# An antibody on a mixed greasy and acidic face of a DUF433 domain

## The chemical problem

The target is a DUF433 domain-containing protein from Cyanophyceae, and the binder is an antibody Fv with one heavy-chain and one light-chain variable domain. The site asks for two kinds of chemistry at once. Trp54, Leu59, Leu69 and Phe73 of the target offer greasy surface, while Glu68, Glu106 and a run of acids from Glu110 to Glu112 bring negative charge close by. A binder has to cover the first without leaving the second, or the polar groups around it, poorly matched.

Target sequence: MNAKLVESLVQAIESLPPEDYALFQEQLATRSVQKTPGVCGGHARIRSTRIPIWTLISLQHQGADDNELLHNFPGLTPSDLTVARAYYASHAEEIDSAIADIHDSEVPGEEEKTSQILTITQN

Starting design: VH: QVQLVQSGAEVKKPGASVKVSCETSGYSIENSGISWVRQAPGHGLEWMGWILFEYGYKNYAQKLQGRVTMTTDTSTSTAYMELRSLRSDDTAVYYCARAAFVTGLIYYWGQGTLVTVSS VL: DIQMTQSPSSVSASVGDRVTITCRASQGISNKLAWFQHKPGKAPKLLIYAASKLFSGVPSRFSGSGSGTDFTLTISSLQPEDFATYYCQQYYSRDLTFGQGTRLEIK

Predicted structure:
């Protein structure tokens, strides 16, 4: 823990004019979660890693706690898990849909039954 | 066709280790898990743990913590289970099986590997 | 751990009989229940998942029912190839657990 460095960064950020503070926030957010065509199927991922947010959320739904996630993903930080949960809170439909798509493709016949229901209801 | 082909039978002495391989084919290993299950003679099925291919994400049965290591080699689509400090009650048929990542459902099994631990 | 208790431990039946096997979970597991068939020297085979859904390639004489804590597997007309041990298994929690098994013997 480098408290002097952290304090200096906070003071620098607090000194930013409003326009520069907004730019700082935008760049930080852009670096925290990325969507890139051709990477992880275009799904939201942690920073520049190949760890999709839907993967972390699915494992949490299955009962993984933070210590298990940090142990199993080298280079993942507690801040990354905070980012993943915050992203999920504001993009739940996106993430739930990604998980559902994987679920539907894992078991033969589940996809077919869902399509039949949707076809009937669209008449 | 989905296939899981395991390594051959092993005979070990108490205190040794065994490493069983499970080569998969006929499906994409992306977002794919492997569960390991064993059956001792005269006993039922016992889940040992699972591993996710792509990340090496793993979760072991509590009774086996410290004695088991599961690994994968994505270049050969092969999963491995190593059990250390073998005891006579580790004599069993060891199965690998494909498990759904999201649900955990086990639905394709390897042929099994007999491991015999005797003095 | 979620304990799975099967009943009966064994059953002897004749070809053509209707056989019912039960499985009870120590807590609610919704419909996250699978049934497996296991013959000596063979790999286990999935029969039923989600308590009642027939896995691909499984004969329609096999059916499953239940939710919550109480589940059943039914074989409507027993065939010679159905001689095996049957296991229920919960996948509600990641620490998967199996029932102790029910040995089905042909008279």
């Amino acid at each position: 823990m480098n408290a002097k460095l952290v304090e200096s960064l906070v003071q620098a950020i607090e000194s930013l004019p409003p326009e520069d503070y907004a730019l700082f926030q935008e760049q930080l957010a852009t670096r925290s979660v990325q969507k890139t065509p051709g990477v992880c199927g275009g799904h939201a991922r942690i920073r520049s890693t190949r760890i999709p947010i839907w993967t972390l959320i699915s494992l949490q739904h299955q009962g993984a706690d933070d210590n298990e996630l940090l142990h199993n993903f080298p280079g993942l930080t507690p801040s990354d898990l905070t980012v993943a949960r915050a992203y999920y809170a504001s993009h739940a439909e996106e993430i739930d849909s990604a998980i559902a798509d994987i679920h539907d493709s894992e078991v033969p016949g589940e996809e077919e039954k869902t399509s039949q229901i949707l076809t009937i209801t669209q008449n | 066709q989905v296939q899981l082909v395991q390594s051959g039978a092993e005979v070990k002495k108490p205190g040794a280790s065994v490493k069983v391989s499970c080569e998969t084919s006929g499906y994409s290993i992306e977002n794919s898990g492997i569960s390991w299950v064993r059956q001792a003679p005269g006993h039922g099925l016992e889940w040992m743990g699972w591993i996710l291919f792509e990340y090496g994400y793993k979760n072991y049965a509590q009774k086996l913590q410290g004695r088991v290591t599961m690994t994968t080699d994505t270049s050969t689509s092969t999963a491995y289970m190593e059990l250390r400090s073998l005891r006579s009650d580790d004599t069993a048929v060891y199965y690998c099986a494909r498990a759904a990542f999201v649900t955990g459902l086990i639905y394709y099994w390897g042929q099994g590997t007999l491991v015999t631990v005797s003095s | 751990d979620i304990q799975m208790t099967q009943s009966p431990s064994s059953v002897s039946a004749s070809v053509g009989d209707r056989v019912t096997i039960t499985c009870r979970a120590s807590q609610g597991i919704s419909n996250k229940l699978a049934w497996f068939q296991h013959k000596p020297g063979k790999a286990p085979k999935l029969l039923i998942y989600a308590a009642s859904k027939l896995f691909s390639g499984v004969p329609s004489r096999f059916s499953g029912s239940g939710s919550g804590t109480d589940f059943t597997l039914t074989i409507s007309s027993l065939q010679p190839e159905d001689f095996a041990t049957y296991y229920c298994q919960q996948y509600y929690s990641r620490d998967l657990t199996f029932g102790q098994g029910t040995r089905l013997e042909i008279k």

Numbering runs sequentially along each chain as shown. In the starting model, the heavy chain supplies most of the contacts through CDR-H2 and CDR-H3, and the light chain adds a few from Tyr49, Phe55 and Arg94. Each trial alters the reference, meaning the best design so far. The structures and the binding effects described here are all computed from models; none has been measured.

## CDR-H3 against the target's helices: heavy-chain Phe101

Trial 1 makes the change Phe101Ser in the heavy chain. It is predicted to be harmful, so the starting design remains the reference. Phe101 sits in CDR-H3, where its ring lies against the target's Trp54, Thr55 and Leu59 while its backbone hydrogen-bonds to Gln62 and Glu106. Ser101 keeps the backbone bond to Glu106 and adds one from its side chain to the same residue, but the greasy contacts and the bond to Gln62 disappear. Elsewhere, heavy-chain Tyr55 loses its hydrogen bond to the backbone of the target's Arg50. A small polar side chain probably cannot replace an aromatic ring beside Trp54 and Leu59.

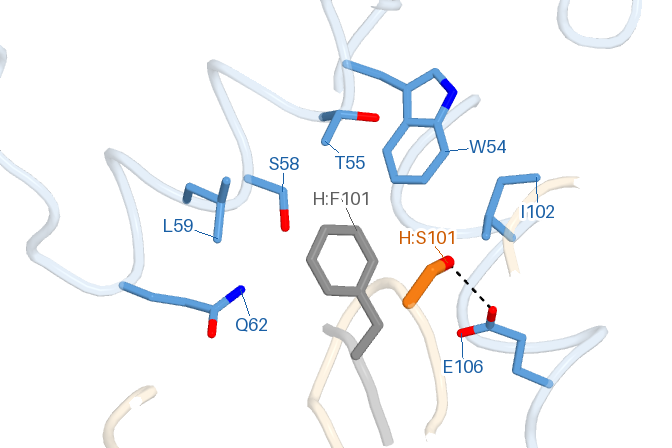
Close-up of heavy-chain Phe101Ser with the old side chain in gray, the new one in orange, and target residues including Trp54, Leu59 and Glu106 in blue. The close-ups each come from a single predicted structure, whose polar contacts are dashed; the discussion ignores those that don't recur across predictions.

Trial 2 tests Phe101Val at the same heavy-chain position. Predicted affinity falls, and the reference stands. Valine is greasy, and it keeps both backbone hydrogen bonds as well as contact with the target's Trp54. What it gives up is the reach to Thr55 and Leu59. Heavy-chain Tyr55 again loses its bond to Arg50, and light-chain Arg94 loses its bond to the backbone of Gln62. Size seems to matter here as well as greasiness, since the smaller side chain covers less of the surface.

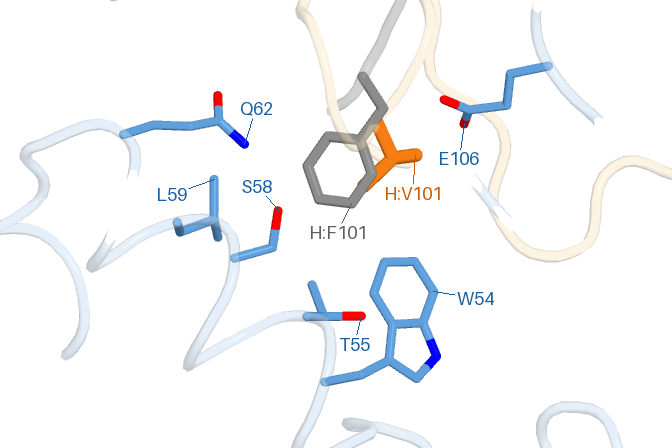
Close-up of heavy-chain Phe101Val, with target residues including Trp54, Thr55 and Leu59.

## The light-chain contact with Glu68: Arg94

Trial 3 swaps one positive side chain for another, Arg94Lys in the light chain. Computed binding goes down by a large margin, and the change is dropped. Arg94, in CDR-L3, forms a salt bridge with the target's Glu68, hydrogen-bonds to the backbone of Gln62, and rests against Gln62 and Ala64. With lysine, the modelling gives no dependable placement of the antibody, so there are no new contacts to compare. Both residues carry a positive charge, so charge alone does not appear to be enough; arginine's larger group, with more hydrogen-bonding capacity, may be what the site uses.

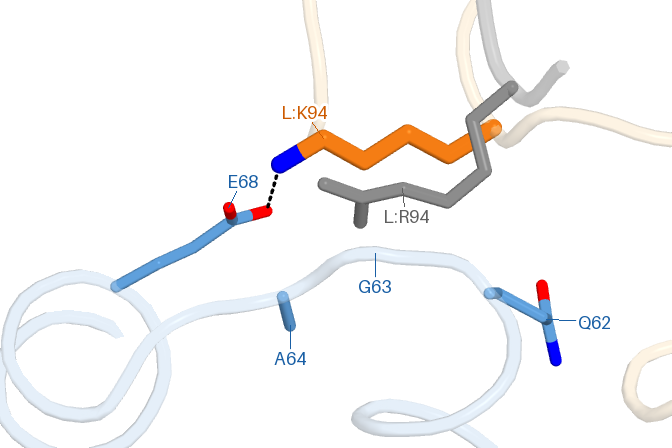
Close-up of light-chain Arg94Lys, with target residues Gln62, Gly63, Ala64 and Glu68.

## CDR-H2 across Leu59, Glu68 and Phe73

Trial 4 removes a single hydroxyl with Tyr57Phe in the heavy chain. The design is far inferior by the score, and the reference does not move. Tyr57 is a hub of CDR-H2: it touches the target's Leu59, Glu68, Leu69, Asn72 and Phe73, and it hydrogen-bonds to Glu68. The variant yields no trustworthy pose, so its contacts cannot be read. Phenylalanine keeps the ring but cannot make the bond to Glu68, which is a plausible source of the loss.

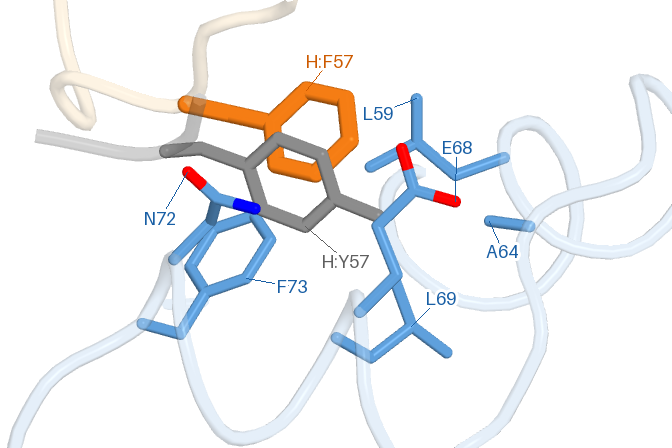
Close-up of heavy-chain Tyr57Phe on the starting design, with target residues including Leu59, Glu68 and Phe73.

Trial 5 moves one residue along the heavy chain, to Lys58Thr. Predicted binding is improved, and this design becomes the new reference. Residue 58 hydrogen-bonds to the target's Asn72 through its backbone, and that bond is the same before and after. Light-chain Arg94 even loses its bond to the backbone of Gln62 and its contact with Ala64. The listed contacts therefore do not explain the gain; one possibility is that a shorter, uncharged side chain is simply easier to accommodate.

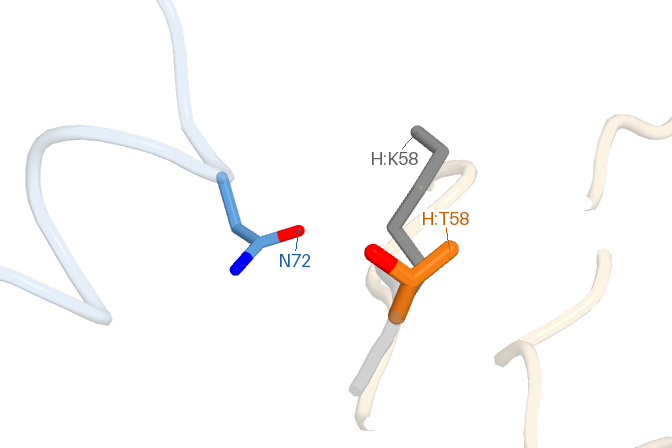
Close-up of heavy-chain Lys58Thr, with target residue Asn72.

Trial 6 replaces another CDR-H2 tyrosine of the heavy chain, Tyr55Ile. The change is predicted to be strongly harmful and is not kept. Tyr55 lies against the target's Phe73 and hydrogen-bonds to the backbone of Arg50. Isoleucine still touches Phe73 but has no polar group to bond with, and the whole pose shifts. The lost hydrogen bond is the likeliest reason, although the shift makes it hard to assign the whole effect to one contact.

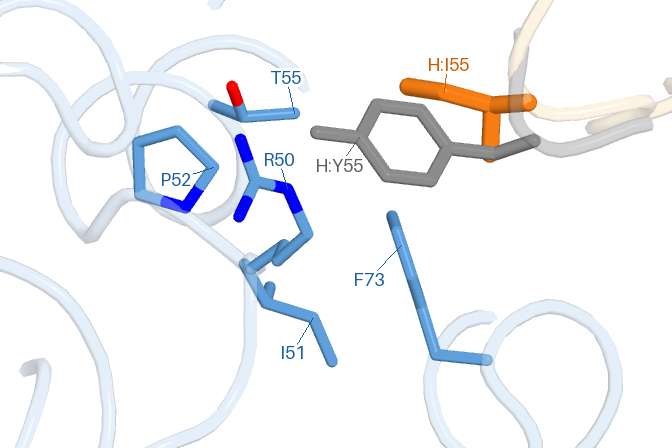
Close-up of heavy-chain Tyr55Ile, with target residues including Arg50, Pro52 and Phe73.

## The light-chain edge near the acidic loop: Tyr49

Trial 7 puts an acid into the light-chain framework with Tyr49Asp. Predicted binding is unchanged, and the reference stays as it is. Tyr49 rests on the target's Val107. Asp49 loses that contact and places a negative charge close to Glu110, which should be unfavorable. Against this, heavy-chain Leu105 and Tyr107 now reach Val107, and light-chain Ser56 meets Gly109. These new contacts may offset the loss.

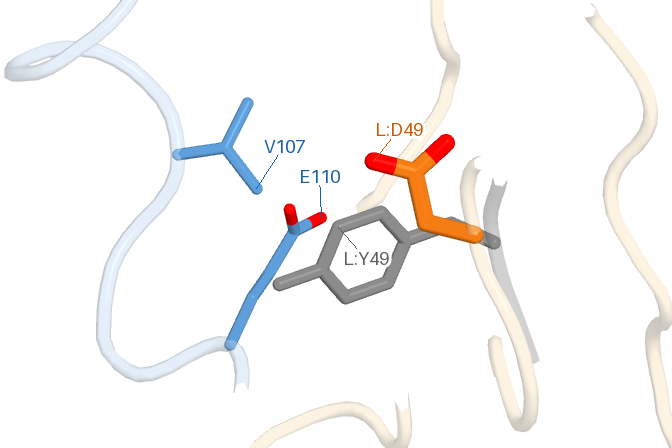
Close-up of light-chain Tyr49Asp, with target residues Val107 and Glu110.

## Heavy-chain positions 57 and 58 in the new setting

Trial 8 returns to the hub of CDR-H2 with heavy-chain Tyr57Ile, now alongside Thr58. Predicted affinity falls sharply, so the reference holds. Isoleucine is greasy but has neither the aromatic ring nor the hydroxyl that Tyr57 uses against Leu59, Phe73 and Glu68 of the target. No reliable pose comes out, so the model cannot show which loss counts for more.

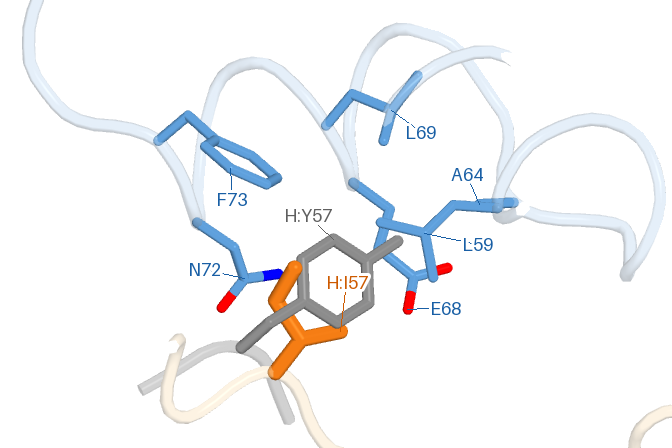
Close-up of heavy-chain Tyr57Ile, with target residues including Leu59, Glu68 and Phe73.

Trial 9 repeats Tyr57Phe in the heavy chain, this time with Thr58 present. It is again predicted to be harmful, though less severely than on the starting design, and it is set aside. Here the pose is readable. Phe57 keeps every greasy contact of the tyrosine and adds Ala64 of the target, while heavy-chain Tyr55 gains Thr55. The hydrogen bond to Glu68 is the one contact lost, which makes the missing hydroxyl the natural suspect.

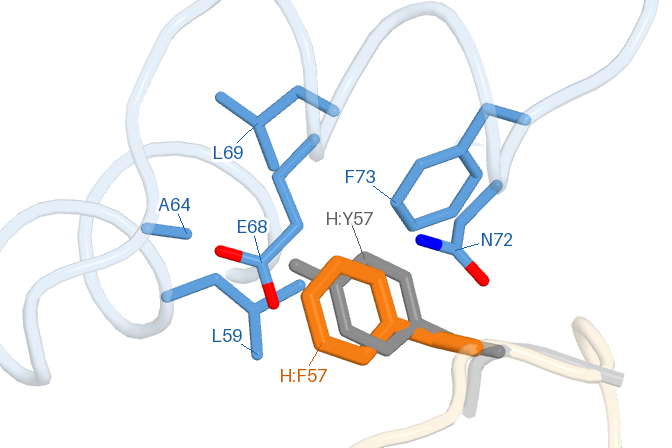
Close-up of heavy-chain Tyr57Phe in the design carrying Thr58, with target residues including Ala64, Glu68 and Phe73.

Trial 10 tries a longer polar side chain, Thr58Gln in the heavy chain. By the score it is inferior, and threonine stays. The backbone bond to the target's Asn72 persists, and light-chain Arg94 recovers both its bond to the backbone of Gln62 and its contact with Ala64. Contacts alone would suggest a gain, so they do not account for the result. Lysine and glutamine, both longer, each score below threonine, which fits a preference for a compact residue.

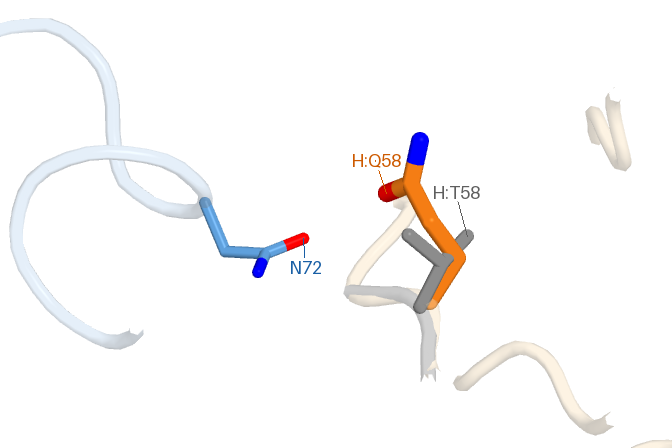
Close-up of heavy-chain Thr58Gln, with target residue Asn72.

Trial 11 cuts the hub side chain back to a methyl group with heavy-chain Tyr57Ala. Computed binding drops heavily, and the reference is untouched. Alanine is too small to cover the surface that Tyr57 spans from Leu59 to Phe73, and it cannot bond to Glu68 through its side chain. The model offers no convincing placement to examine.

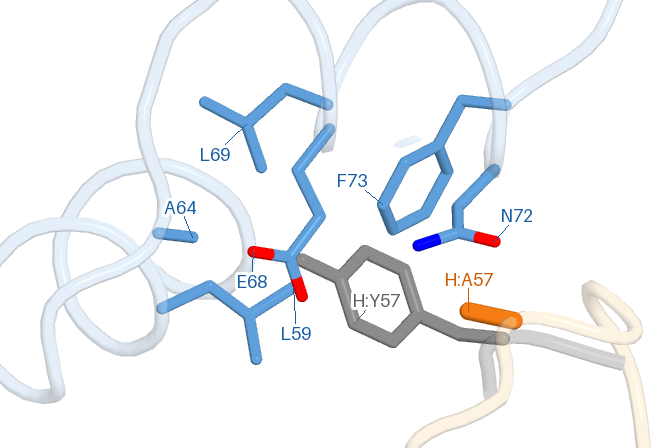
Close-up of heavy-chain Tyr57Ala, with target residues including Leu59, Glu68, Leu69 and Phe73.

## The CDR-H3 loop facing Gln62 and Glu106

Trial 12 gives a bare position a long side chain, Gly104Arg in the heavy chain. It is predicted to be helpful, and the design becomes the reference. Gly104 has no steady contact with the target, whereas Arg104 hydrogen-bonds to Gln62. Heavy-chain Asn59 also gains a bond to Glu68. A long polar side chain can plausibly use a partner that glycine, having no side chain, leaves unmet.

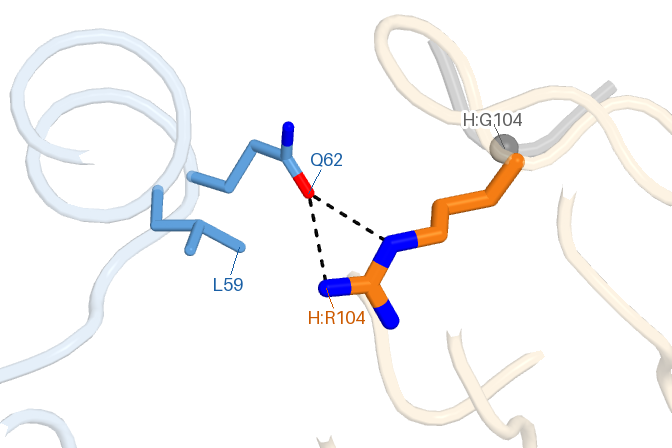
Close-up of heavy-chain Gly104Arg, with target residues Leu59 and Gln62.

Trial 13 goes the other way in the same loop, trimming Ala100Gly in the heavy chain. Predicted binding rises, and the change is carried forward. Residue 100 itself makes only a marginal contact with the target's Glu106, before and after. The difference appears at heavy-chain Thr103, which gains hydrogen bonds to Glu106 from both its backbone and its side chain and also touches Val107. Light-chain Phe55 loses Pro108. The smaller, more flexible glycine may let the loop settle closer to Glu106.

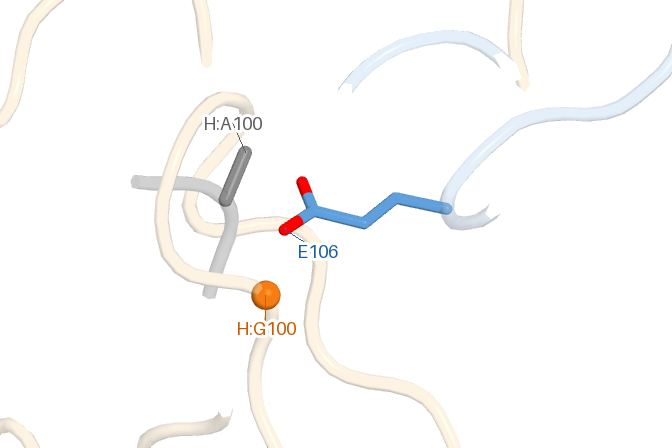
Close-up of heavy-chain Ala100Gly, with target residue Glu106.

## The light-chain edge revisited

Trial 14 places a greasy residue at the light-chain framework position, Tyr49Ile. The change is predicted to be harmless but brings no gain, so the reference is kept. In this reference, Tyr49 touches the target's Val107 and Pro108 and hydrogen-bonds to the backbone of Pro108. Ile49 retains only Val107, and the pose shifts. Light-chain Lys32 loses its salt bridge with Glu110, while heavy-chain Tyr107 and light-chain Phe55 pick up Pro108. Gains and losses may roughly cancel.

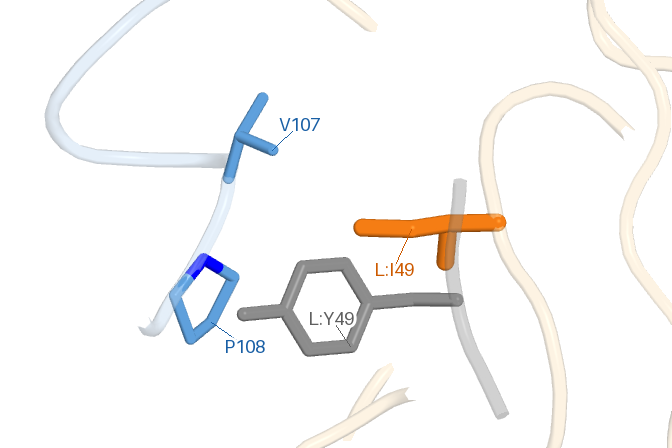
Close-up of light-chain Tyr49Ile, with target residues Val107 and Pro108.

## The resulting design

The best design carries three heavy-chain changes, Lys58Thr, Gly104Arg and Ala100Gly, and is predicted to be far superior to the starting one.

Final design: VH: QVQLVQSGAEVKKPGASVKVSCETSGYSIENSGISWVRQAPGHGLEWMGWILFEYGYTNYAQKLQGRVTMTTDTSTSTAYMELRSLRSDDTAVYYCARAGFVTRLIYYWGQGTLVTVSS VL: DIQMTQSPSSVSASVGDRVTITCRASQGISNKLAWFQHKPGKAPKLLIYAASKLFSGVPSRFSGSGSGTDFTLTISSLQPEDFATYYCQQYYSRDLTFGQGTRLEIK

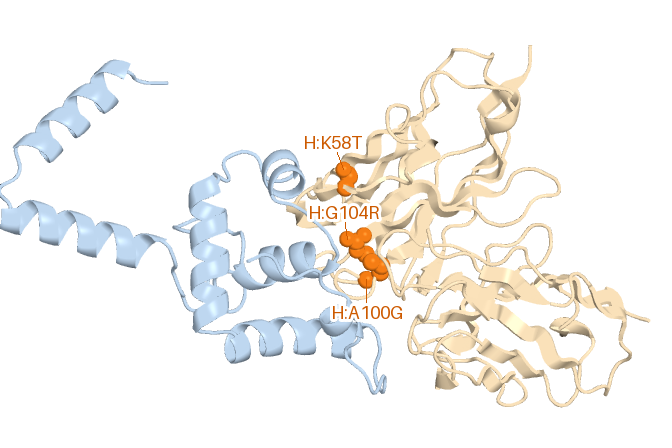
The whole final complex, with the target in pale blue, the binder in pale orange, and the side chains that differ from the start as orange spheres.

## What this target wants from a binder

The predictions favor a large aromatic residue at heavy-chain 101, over Trp54, Thr55 and Leu59 of the target; both smaller replacements lose. At heavy-chain 57 they favor tyrosine in particular, because the site appears to use both its ring and its hydrogen bond to Glu68. Tyrosine is also preferred at heavy-chain 55, where only isoleucine has been tried against it. Light-chain 94 calls for arginine beside Glu68, with lysine a poor stand-in.

Around these anchors, the predictions favor a compact residue at heavy-chain 58, arginine over glycine at 104, and glycine over alanine at 100, though the contacts leave the benefit at 58 unexplained. Light-chain 49 tolerates very different side chains, so it looks like a weak lever. The things to avoid are shrinking the aromatic residues, removing a hydroxyl that meets Glu68, and assuming that equal charge means equal function.